# Nanobody variants against a nucleotidyltransferase domain-containing protein

Target, a nucleotidyltransferase domain-containing protein: MESGRKALEHLNNYRAVAERVKSLVKAYWGDAVVYVFGSAVEGRYTAASDIDILIVVDGVSKEEGDRVKALIYERIDAPIELHIASRDEFEGWYKRFIEVLEEV

Starting nanobody, numbered sequentially along the chain: QWQLVESGGGLVQAGGSLRLSCTASGFTISGRVMAWYRQTAGNEREWVAFIPPSGYALYAKSVKGRFTISRDNAKNTVYLQMNSLKPEDTAVYYCATGRVSNPGGEFEHWGQGTPVTVSS

Predicted structure:
């Protein structure tokens, strides 16, 4: 009950959460572009929802991406779900399947 | 000759699980986008899930949390683990592939499909 209220507070303030994630991301990858999508952006979230964040950056191996994601998860106390995509993956594919993207 | 062959479909009770496989021959999946679609009679194919070479998957709203797409590049195979199945998941399931550097996101090859029936 109380944890559900805290999650809803973060979802109501998803832009603030996303800005903190963006700051951490850009400290690692200065040319990355960060987007939010999913139920938080669409205004249809529940207490069980995640804040879906898409990090668009080239030249990042899966191993490096996983390490940086872990660092971000450790630092951000909010229900986030992190995705990493190359520019080609973003332009050709992610944009096709995501209805509403909000650049951070 | 380039082929995608789906397997693992069948009849299952509501609440059950199935694991679909899609094996490629004649080309390698390692640098490609892979996806699952499904289709019921008289309707257009519906996107289910997609996984790019990076491995960060996306799911349709109707299956998120229940289905998991994964890839095994060494076996040239993509999987769809389907849990908590509902009668609404009844369809023919197709796998598809496309190039990452394809500005239209067009799938170049499709499998023949594997039927899945979920009984109540």
């Amino acid at each position: 009950m109380e944890s559900g209220r805290k999650a809803l507070e973060h979802l109501n303030n998803y832009r603030a959460v996303a800005e903190r994630v963006k700051s951490l991301v850009k400290a690692y990858w200065g040319d990355a572009v960060v987007y939010v999508f999913g139920s938080a952006v669409e205004g249809r979230y529940t207490a069980a929802s995640d804040i879906d964040i898409l990090i668009v950056v080239d030249g990042v191996s899966k191993e490096e991406g996983d390490r940086v994601k872990a660092l971000i998860y450790e630092r951000i106390d909010a229900p986030i779900e992190l995705h990493i995509a190359s520019r080609d993956e973003f332009e050709g594919w992610y944009k096709r399947f995501i209805e509403v993207l909000e650049e951070v | 000759q380039w082929q995608l062959v789906e397997s693992g479909g069948g009849l299952v009770q509501a609440g059950g699980s199935l694991r679909l496989s899609c094996t490629a021959s004649g080309f390698t999946i390692s640098g490609r986008v892979m996806a699952w679609y499904r289709q019921t009679a008289g309707n257009e194919r519906e996107w289910v899930a997609f996984i790019p070479p990076s491995g960060y998957a996306l799911y349709a709203k109707s299956v998120k949390g229940r289905f998991t797409i994964s890839r095994d590049n060494a076996k040239n195979t993509v999987y769809l683990q389907m849990n908590s199945l509902k009668p609404e998941d009844t369809a023919v399931y197709y796998c598809a592939t496309g190039r990452v550097s394809n500005p239209g996101g067009e799938f170049e090859h499709w499998g023949q499909g594997t039927p899945v029936t979920v009984s109540s």

All structures and outcomes described here were computed from predictions of the binding interface, not measured.

## 1. Leu58Asp and Val100Asp

The first variant carried Leu58Asp in CDR2 and Val100Asp in CDR3. Leu58 had rested against target Phe37, Tyr94 and Ile98, while Val100 lay against target Asp88 and Glu89 and made a backbone hydrogen bond to Trp93.

The variant was predicted to bind far more weakly than the starting design and was dropped. No reliable pose emerged. Either replacement could have been responsible, since one would put a charge in a hydrophobic patch and the other an acid beside two acids.

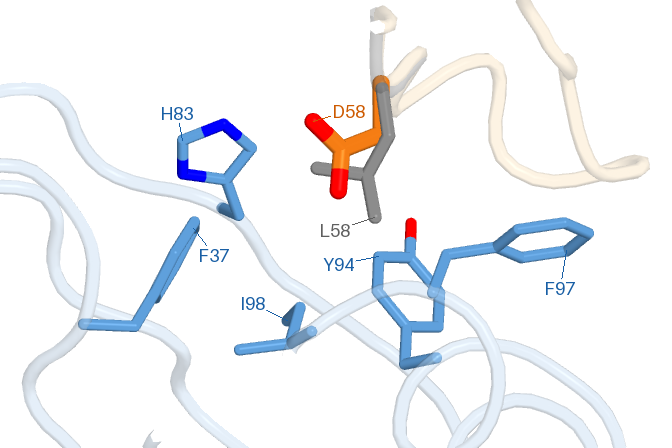
Leu58Asp overlaid on the starting pose, with the old side chain in gray, the new one in orange, and target Phe37, Tyr94, Phe97 and Ile98 in blue. In every panel, a dashed line is a polar contact in that particular model; only those that persist from model to model count as bonds in the text.

## 2. Arg99Tyr

Arg99Tyr changed a CDR3 residue whose contact was a backbone hydrogen bond to target Trp93.

Predicted affinity was essentially unchanged, and the starting design was retained. Tyr99 made the same bond, suggesting that the side chain mattered little in this setting.

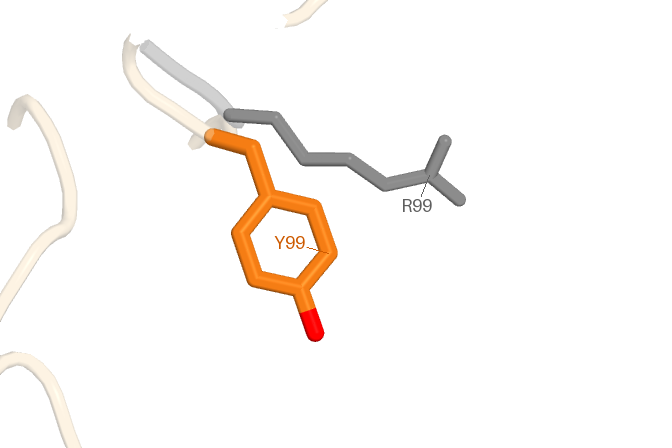
Arg99Tyr, with no target residue near enough to be drawn.

## 3. Phe107Tyr

Phe107Tyr added a hydroxyl to a CDR3 ring that had leaned on target Trp93 and Phe97.

The replacement was expected to enhance affinity, making this the best design so far. Tyr107 stayed against Trp93 but left Phe97, and binder Gly105 lost its backbone hydrogen bond to target Arg96. These losses did not explain the improvement.

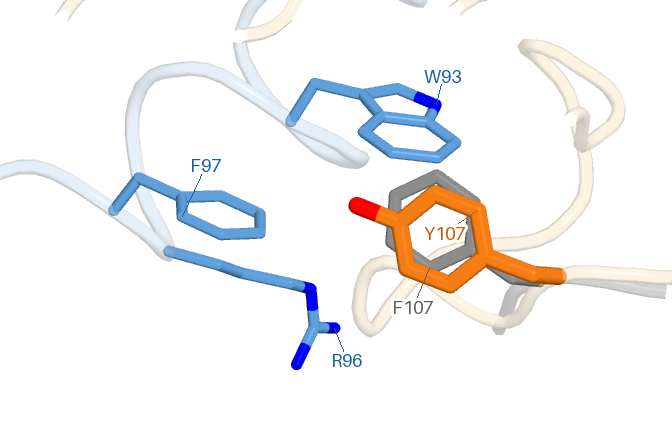
Phe107Tyr beside target Trp93, Arg96 and Phe97.

## 4. Tyr56Ile and Arg99Ile

Tyr56Ile in CDR2 was paired with Arg99Ile in CDR3. Tyr56 had hydrogen-bonded to target Asp66, touched Lys69 and Ile84, and made a backbone hydrogen bond to Tyr94. Arg99 had its backbone bond to target Trp93.

Binding was predicted to be much weaker than for the best design so far, and neither replacement was kept. The nanobody could not be placed with confidence, and this variant alone could not separate the two effects.

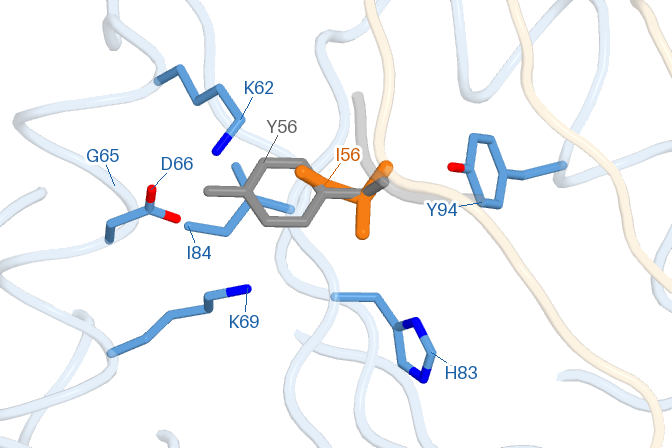
Tyr56Ile among target Asp66, Lys69, Ile84 and Tyr94.

## 5. Tyr56Ile

Tyr56Ile was next made alone, removing the ring that had reached target Asp66, Lys69 and Ile84.

This was enough to reduce expected affinity sharply, and the variant was discarded. Its binding geometry was again uncertain. A short, branched isoleucine probably could not supply the reach and flat surface of an aromatic ring.

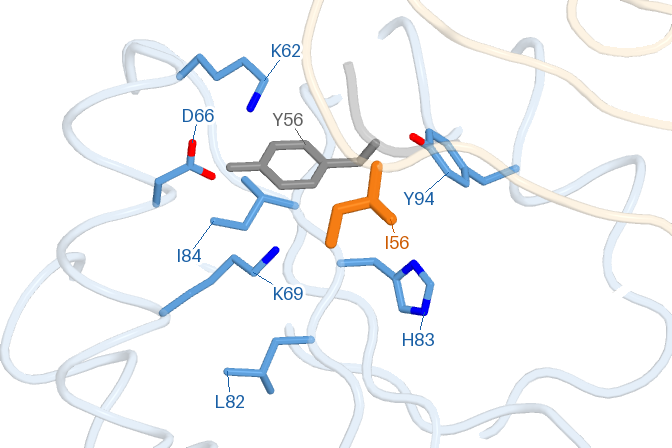
Tyr56Ile overlaid on the earlier pose, near target Asp66, Lys69, Ile84 and Tyr94.

## 6. Ser54Glu and Tyr56Ile

This variant combined Ser54Glu and Tyr56Ile in CDR2. Ser54 had made two kinds of hydrogen bond to target Glu89, side-chain and backbone, while Tyr56 lay against target Lys69 and Ile84.

The pair was predicted to bind far more weakly and was set aside, with no dependable pose. Because Tyr56Ile had done the same alone, the result said little about Ser54Glu.

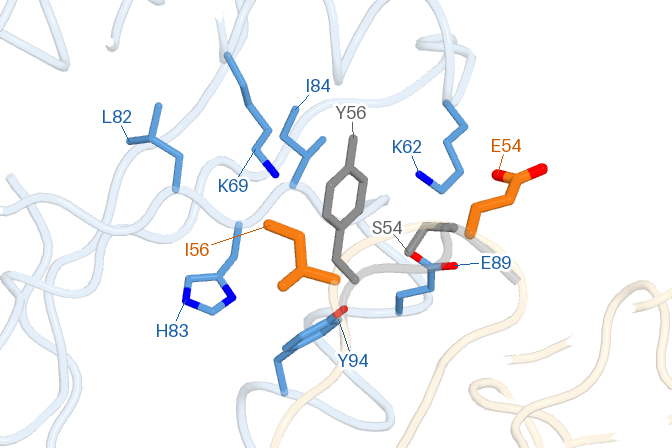
Tyr56Ile and Ser54Glu overlaid on the earlier pose, with target Lys69, Ile84, Glu89 and Tyr94.

## 7. Tyr56Phe and Gly105Glu

Tyr56Phe removed the hydroxyl from the ring that had hydrogen-bonded to target Asp66. Gly105Glu changed a CDR3 residue that only grazed target Gly92, Trp93, Arg96 and Phe97.

The variant was predicted to bind more tightly, and both replacements were carried forward. Phe56 exchanged target Asp66, Lys69 and Ile84 for Phe37, Leu54, His83 and Tyr94, keeping the backbone bond to Tyr94. Glu105 merely brushed target Trp93 and Phe97.

Elsewhere, binder Ser54 switched a hydrogen bond from target Glu89 to Tyr94, and binder Asn102 gained a backbone bond to target Trp93. Binder Leu58 and Lys61 lost their packing against target Phe37 and Arg44, respectively. The less polar ring plausibly suited its new, largely hydrophobic surroundings, although neither replacement was tested alone.

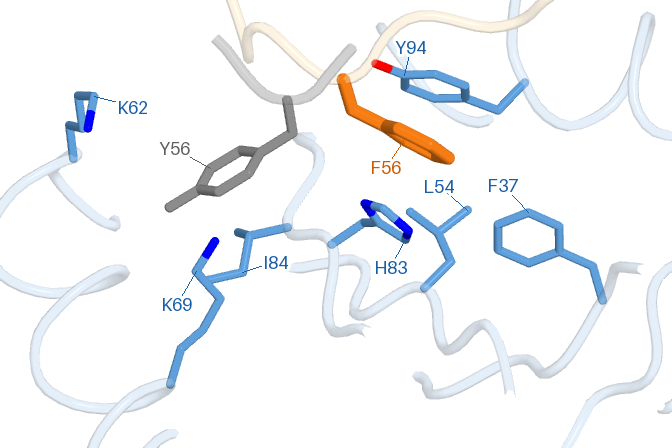
Tyr56Phe among target Phe37, Leu54, Lys69, His83 and Tyr94.

## 8. Val100Phe

Val100Phe enlarged the CDR3 residue that sat against target Asp88 and Glu89 and made a backbone bond to Trp93.

A large reduction in affinity was expected, so valine stayed. The prediction gave no trustworthy pose, but the ring may have been too bulky to fit against this target helix.

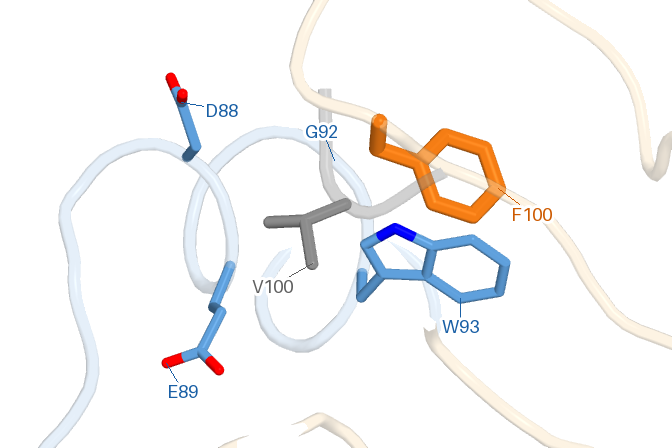
Val100Phe overlaid on the earlier pose, beside target Asp88, Glu89, Gly92 and Trp93.

## 9. Ser54Asn

Ser54Asn put an amide in place of a serine that now had a backbone hydrogen bond to target Glu89 and a hydrogen bond to Tyr94.

The variant was predicted to bind much more weakly and was not kept. Its placement on the target was unresolved, leaving no contacts to explain the result. Asparagine might have altered the shape of CDR2.

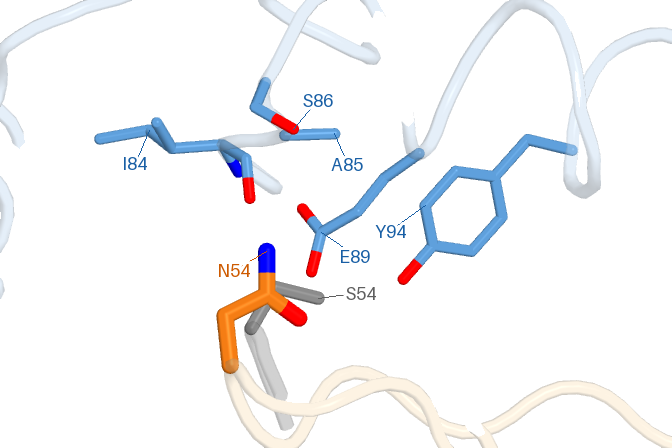
Ser54Asn overlaid on the earlier pose, near target Ile84, Glu89 and Tyr94.

## 10. Val33Arg and Val100Tyr

Val33Arg in CDR1 accompanied Val100Tyr in CDR3. Val33 had touched target Trp93, and Val100 had rested on target Asp88 and Glu89.

Together they were expected to reduce affinity greatly, and both were dropped. No convincing complex was modelled. Crowding at either site was plausible, and arginine would also have brought a charge to a nonpolar contact.

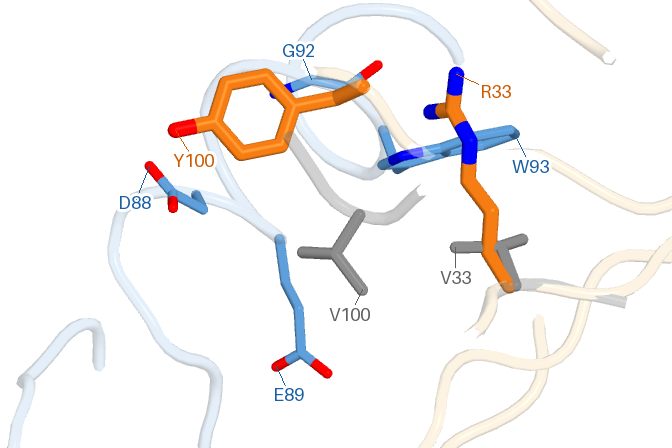
Val100Tyr and Val33Arg overlaid on the earlier pose, with target Asp88, Glu89, Gly92 and Trp93.

## 11. Leu58Ile and Glu105Ser

Leu58Ile moved the branch point of a side chain nestled against target Tyr94 and Ile98. Glu105Ser shortened one that skimmed target Trp93 and Phe97.

Far weaker binding was predicted, and the best design so far stood. The variant had no reliable pose. Since binder position 105 made so little contact, a poor fit of isoleucine at 58 seemed the likelier cause, though this was not isolated.

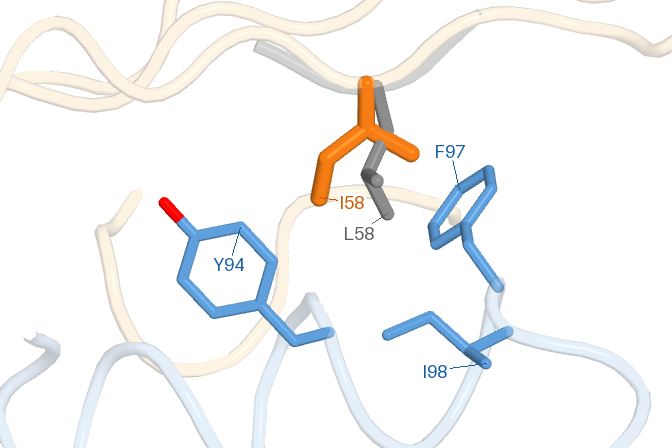
Leu58Ile overlaid on the earlier pose, beside target Tyr94, Phe97 and Ile98.

## 12. Ser54Glu and Ser101His

Ser54Glu in CDR2 was combined with Ser101His in CDR3. Ser54 had hydrogen-bonded to target Glu89 and Tyr94, whereas Ser101 by now had only a glancing contact with target Asp88.

The pair was expected to enhance affinity and became part of the best design so far. His101 both lay against Asp88 and hydrogen-bonded to it. Glu54 lost the serine's bonds and hardly met Glu89, which instead formed a backbone bond with binder Gly55. Binder Leu58 gained contact with target Phe97, and binder Lys64 formed a salt bridge with target Asp52.

Histidine's polar ring may have suited the acidic Asp88, but the gain could not be assigned to one replacement.

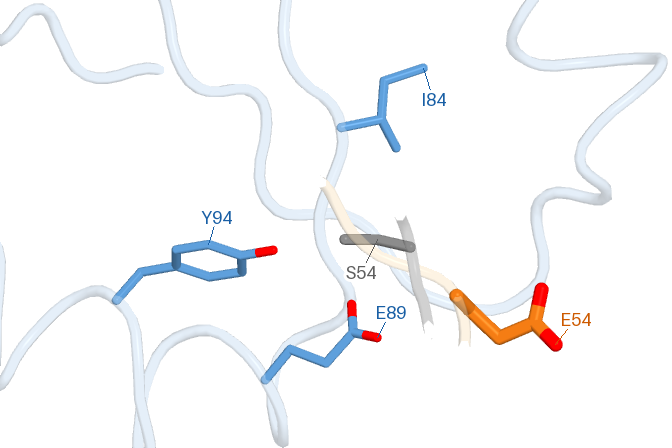
Ser54Glu near target Ile84, Glu89 and Tyr94.

## 13. Arg99Tyr

Arg99Tyr was repeated on the updated design, where Arg99 still made its backbone bond to target Trp93.

This time the variant was predicted to bind far more weakly, and arginine was retained. Binder Tyr99 and Val100 both lacked their backbone bonds to Trp93, and His101 lost its hold on target Asp88, although binder Pro103 gained contact with target Gly92. CDR3 appeared to have shifted, suggesting that tolerance for tyrosine depended on the rest of the sequence.

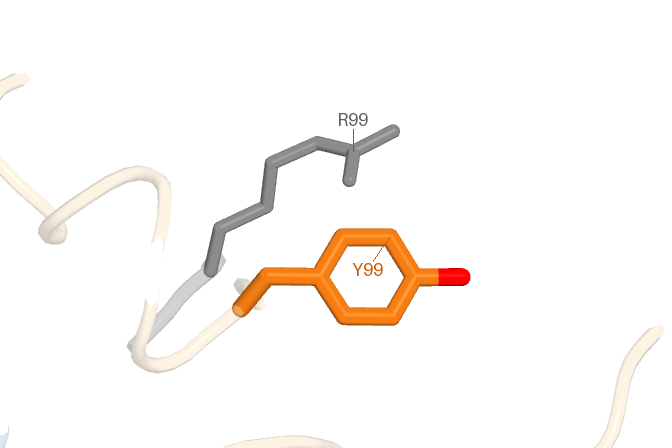
Arg99Tyr, with no target residue within drawing range.

## 14. Leu58Met

Leu58Met put an unbranched, flexible side chain where leucine had touched target Tyr94, Phe97 and Ile98.

The replacement was expected to reduce affinity and was not adopted. Met58 reached only Tyr94, and the salt bridge from binder Lys64 to target Asp52 disappeared. Leucine's shape, beyond its hydrophobicity, probably mattered in this patch.

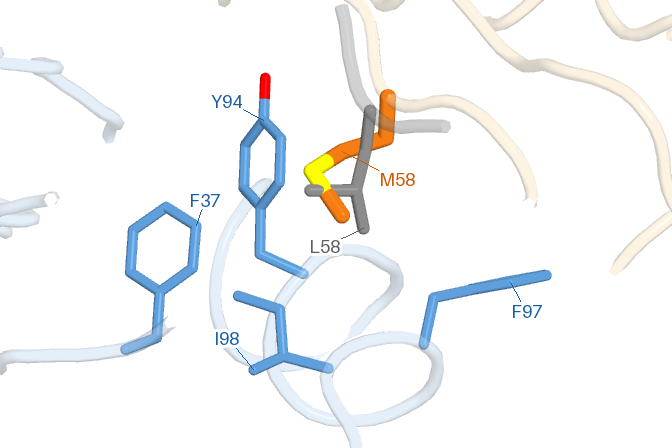
Leu58Met among target Phe37, Tyr94, Phe97 and Ile98.

## 15. Val33Leu and Phe56Tyr

Val33Leu lengthened the residue touching target Trp93. Phe56Tyr restored the hydroxyl to the ring seated among target Phe37, Leu54, His83 and Tyr94.

Predicted affinity fell steeply, and the variant was discarded. The nanobody took a different pose, with Leu33 against target Tyr28. Binder Tyr56 made a backbone bond to Tyr28, touched target Leu71 and Arg75, and hydrogen-bonded to Arg75. Tyrosine at 56 had been compatible with the original site earlier, so extra bulk at 33 was a possible cause, though not tested alone.

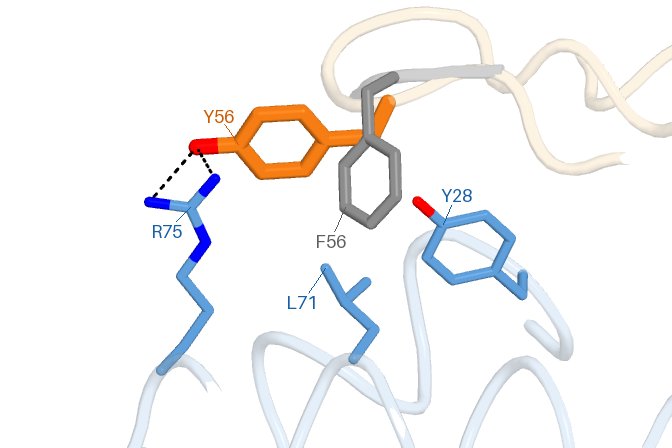
Phe56Tyr with the earlier binder overlaid on the variant's pose, near target Tyr28, Leu71 and Arg75.

## 16. Val33Ser and Val100Ser

Val33Ser and Val100Ser introduced small polar side chains. Val33 had been in contact with target Trp93, and Val100 with target Asp88, Glu89 and Trp93.

The variant was predicted to bind much more weakly, so both valines remained. No pose could be assigned with confidence. Serine probably offered too little nonpolar surface at one or both sites.

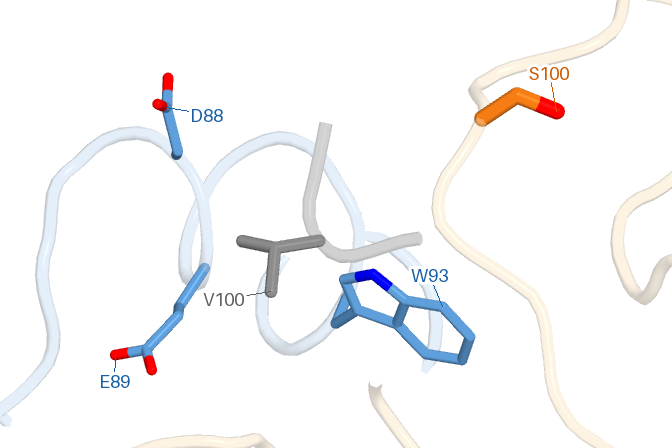
Val100Ser overlaid on the earlier pose, beside target Asp88, Glu89 and Trp93.

## 17. Pro53Asn

Pro53Asn changed a CDR2 proline that had no consistent contact with the target.

It was expected to reduce affinity substantially and was left out. Asn53 made no lasting contact either, so the contacts offered no explanation. Proline's rigid backbone may have helped position the neighbouring loop residues.

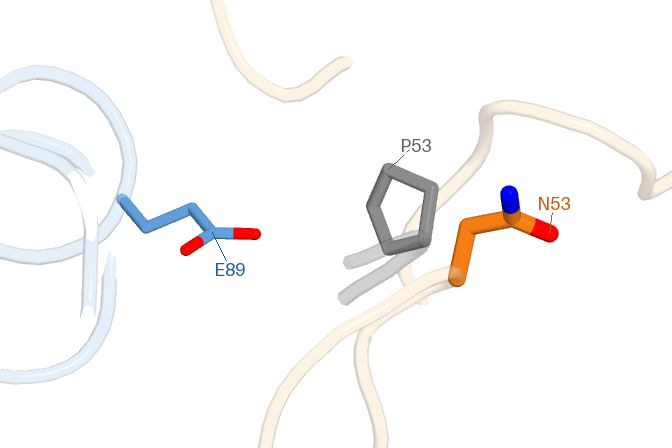
Pro53Asn near target Glu89.

## 18. Glu54Asn and Leu58Phe

Glu54Asn and Leu58Phe were made together in CDR2. Glu54 had only grazed target Glu89, while Leu58 sat against target Tyr94, Phe97 and Ile98.

The variant was predicted to bind far more weakly and was not carried forward. Asn54 hydrogen-bonded to Glu89, and Phe58 added target Phe37 and His83 to leucine's contacts. However, binder Pro52 lost target Tyr94, binder Gly55 lost its bond to Glu89, and binder Phe56 lost target Leu54. The larger ring may have displaced its neighbours, but asparagine at 54 was also suspect after variant 9.

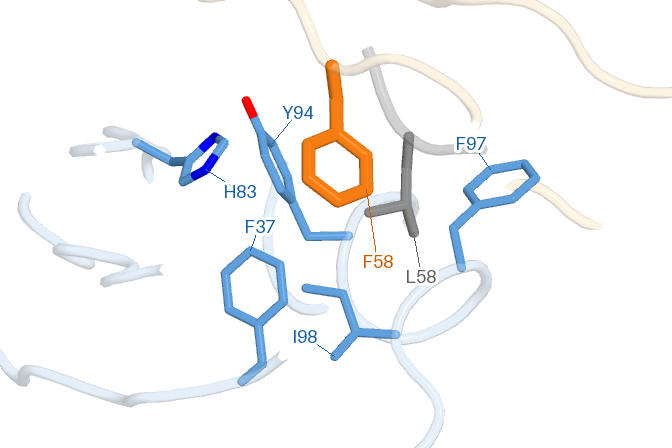
Leu58Phe among target Phe37, His83, Tyr94, Phe97 and Ile98.

## The resulting design and the target's preferences

Variant 12 was the best overall, carrying Ser54Glu, Tyr56Phe, Ser101His, Gly105Glu and Phe107Tyr. It was predicted to bind far more tightly than the starting nanobody, with a confidently modelled interface.

Final sequence: QWQLVESGGGLVQAGGSLRLSCTASGFTISGRVMAWYRQTAGNEREWVAFIPPEGFALYAKSVKGRFTISRDNAKNTVYLQMNSLKPEDTAVYYCATGRVHNPGEEYEHWGQGTPVTVSS

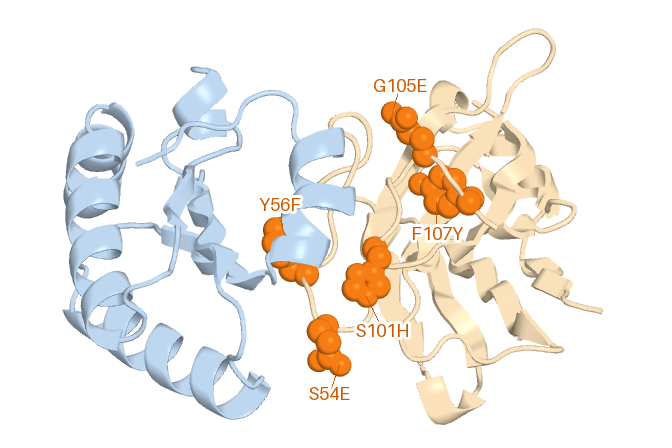
The whole final complex, with the target in pale blue, the binder in pale orange and the side chains that differ from the start as orange spheres.

The predictions favored a binder that covered target Trp93, Tyr94 and Phe97 with closely fitting hydrophobic and aromatic side chains: Val33, Trp47, Phe50, Pro52, Phe56, Leu58 and Tyr107. Position 56 called for an aromatic ring, position 58 did best with leucine, and tyrosine over phenylalanine at 107 was the only gain traced to a single replacement.

Around this core, the favored design had a compact Val100 and a hydrogen-bonding His101 against target Asp88, with backbone bonds linking CDR3 to target Gly92 and Trp93. Framework lysines supplied salt bridges, Lys61 to target Glu42 and Glu99 and Lys64 to target Asp52.

The predictions also favored keeping binder Pro53 and Arg99, and avoiding isoleucine at 56, asparagine at 54, methionine at 58 and phenylalanine at 100. Every variant that replaced Val33, Leu58 or Val100 was expected to lose affinity, although most carried a second replacement. At those positions, the predictions appeared to favor nonpolar side chains of the original size and shape over added bulk, polarity or charge.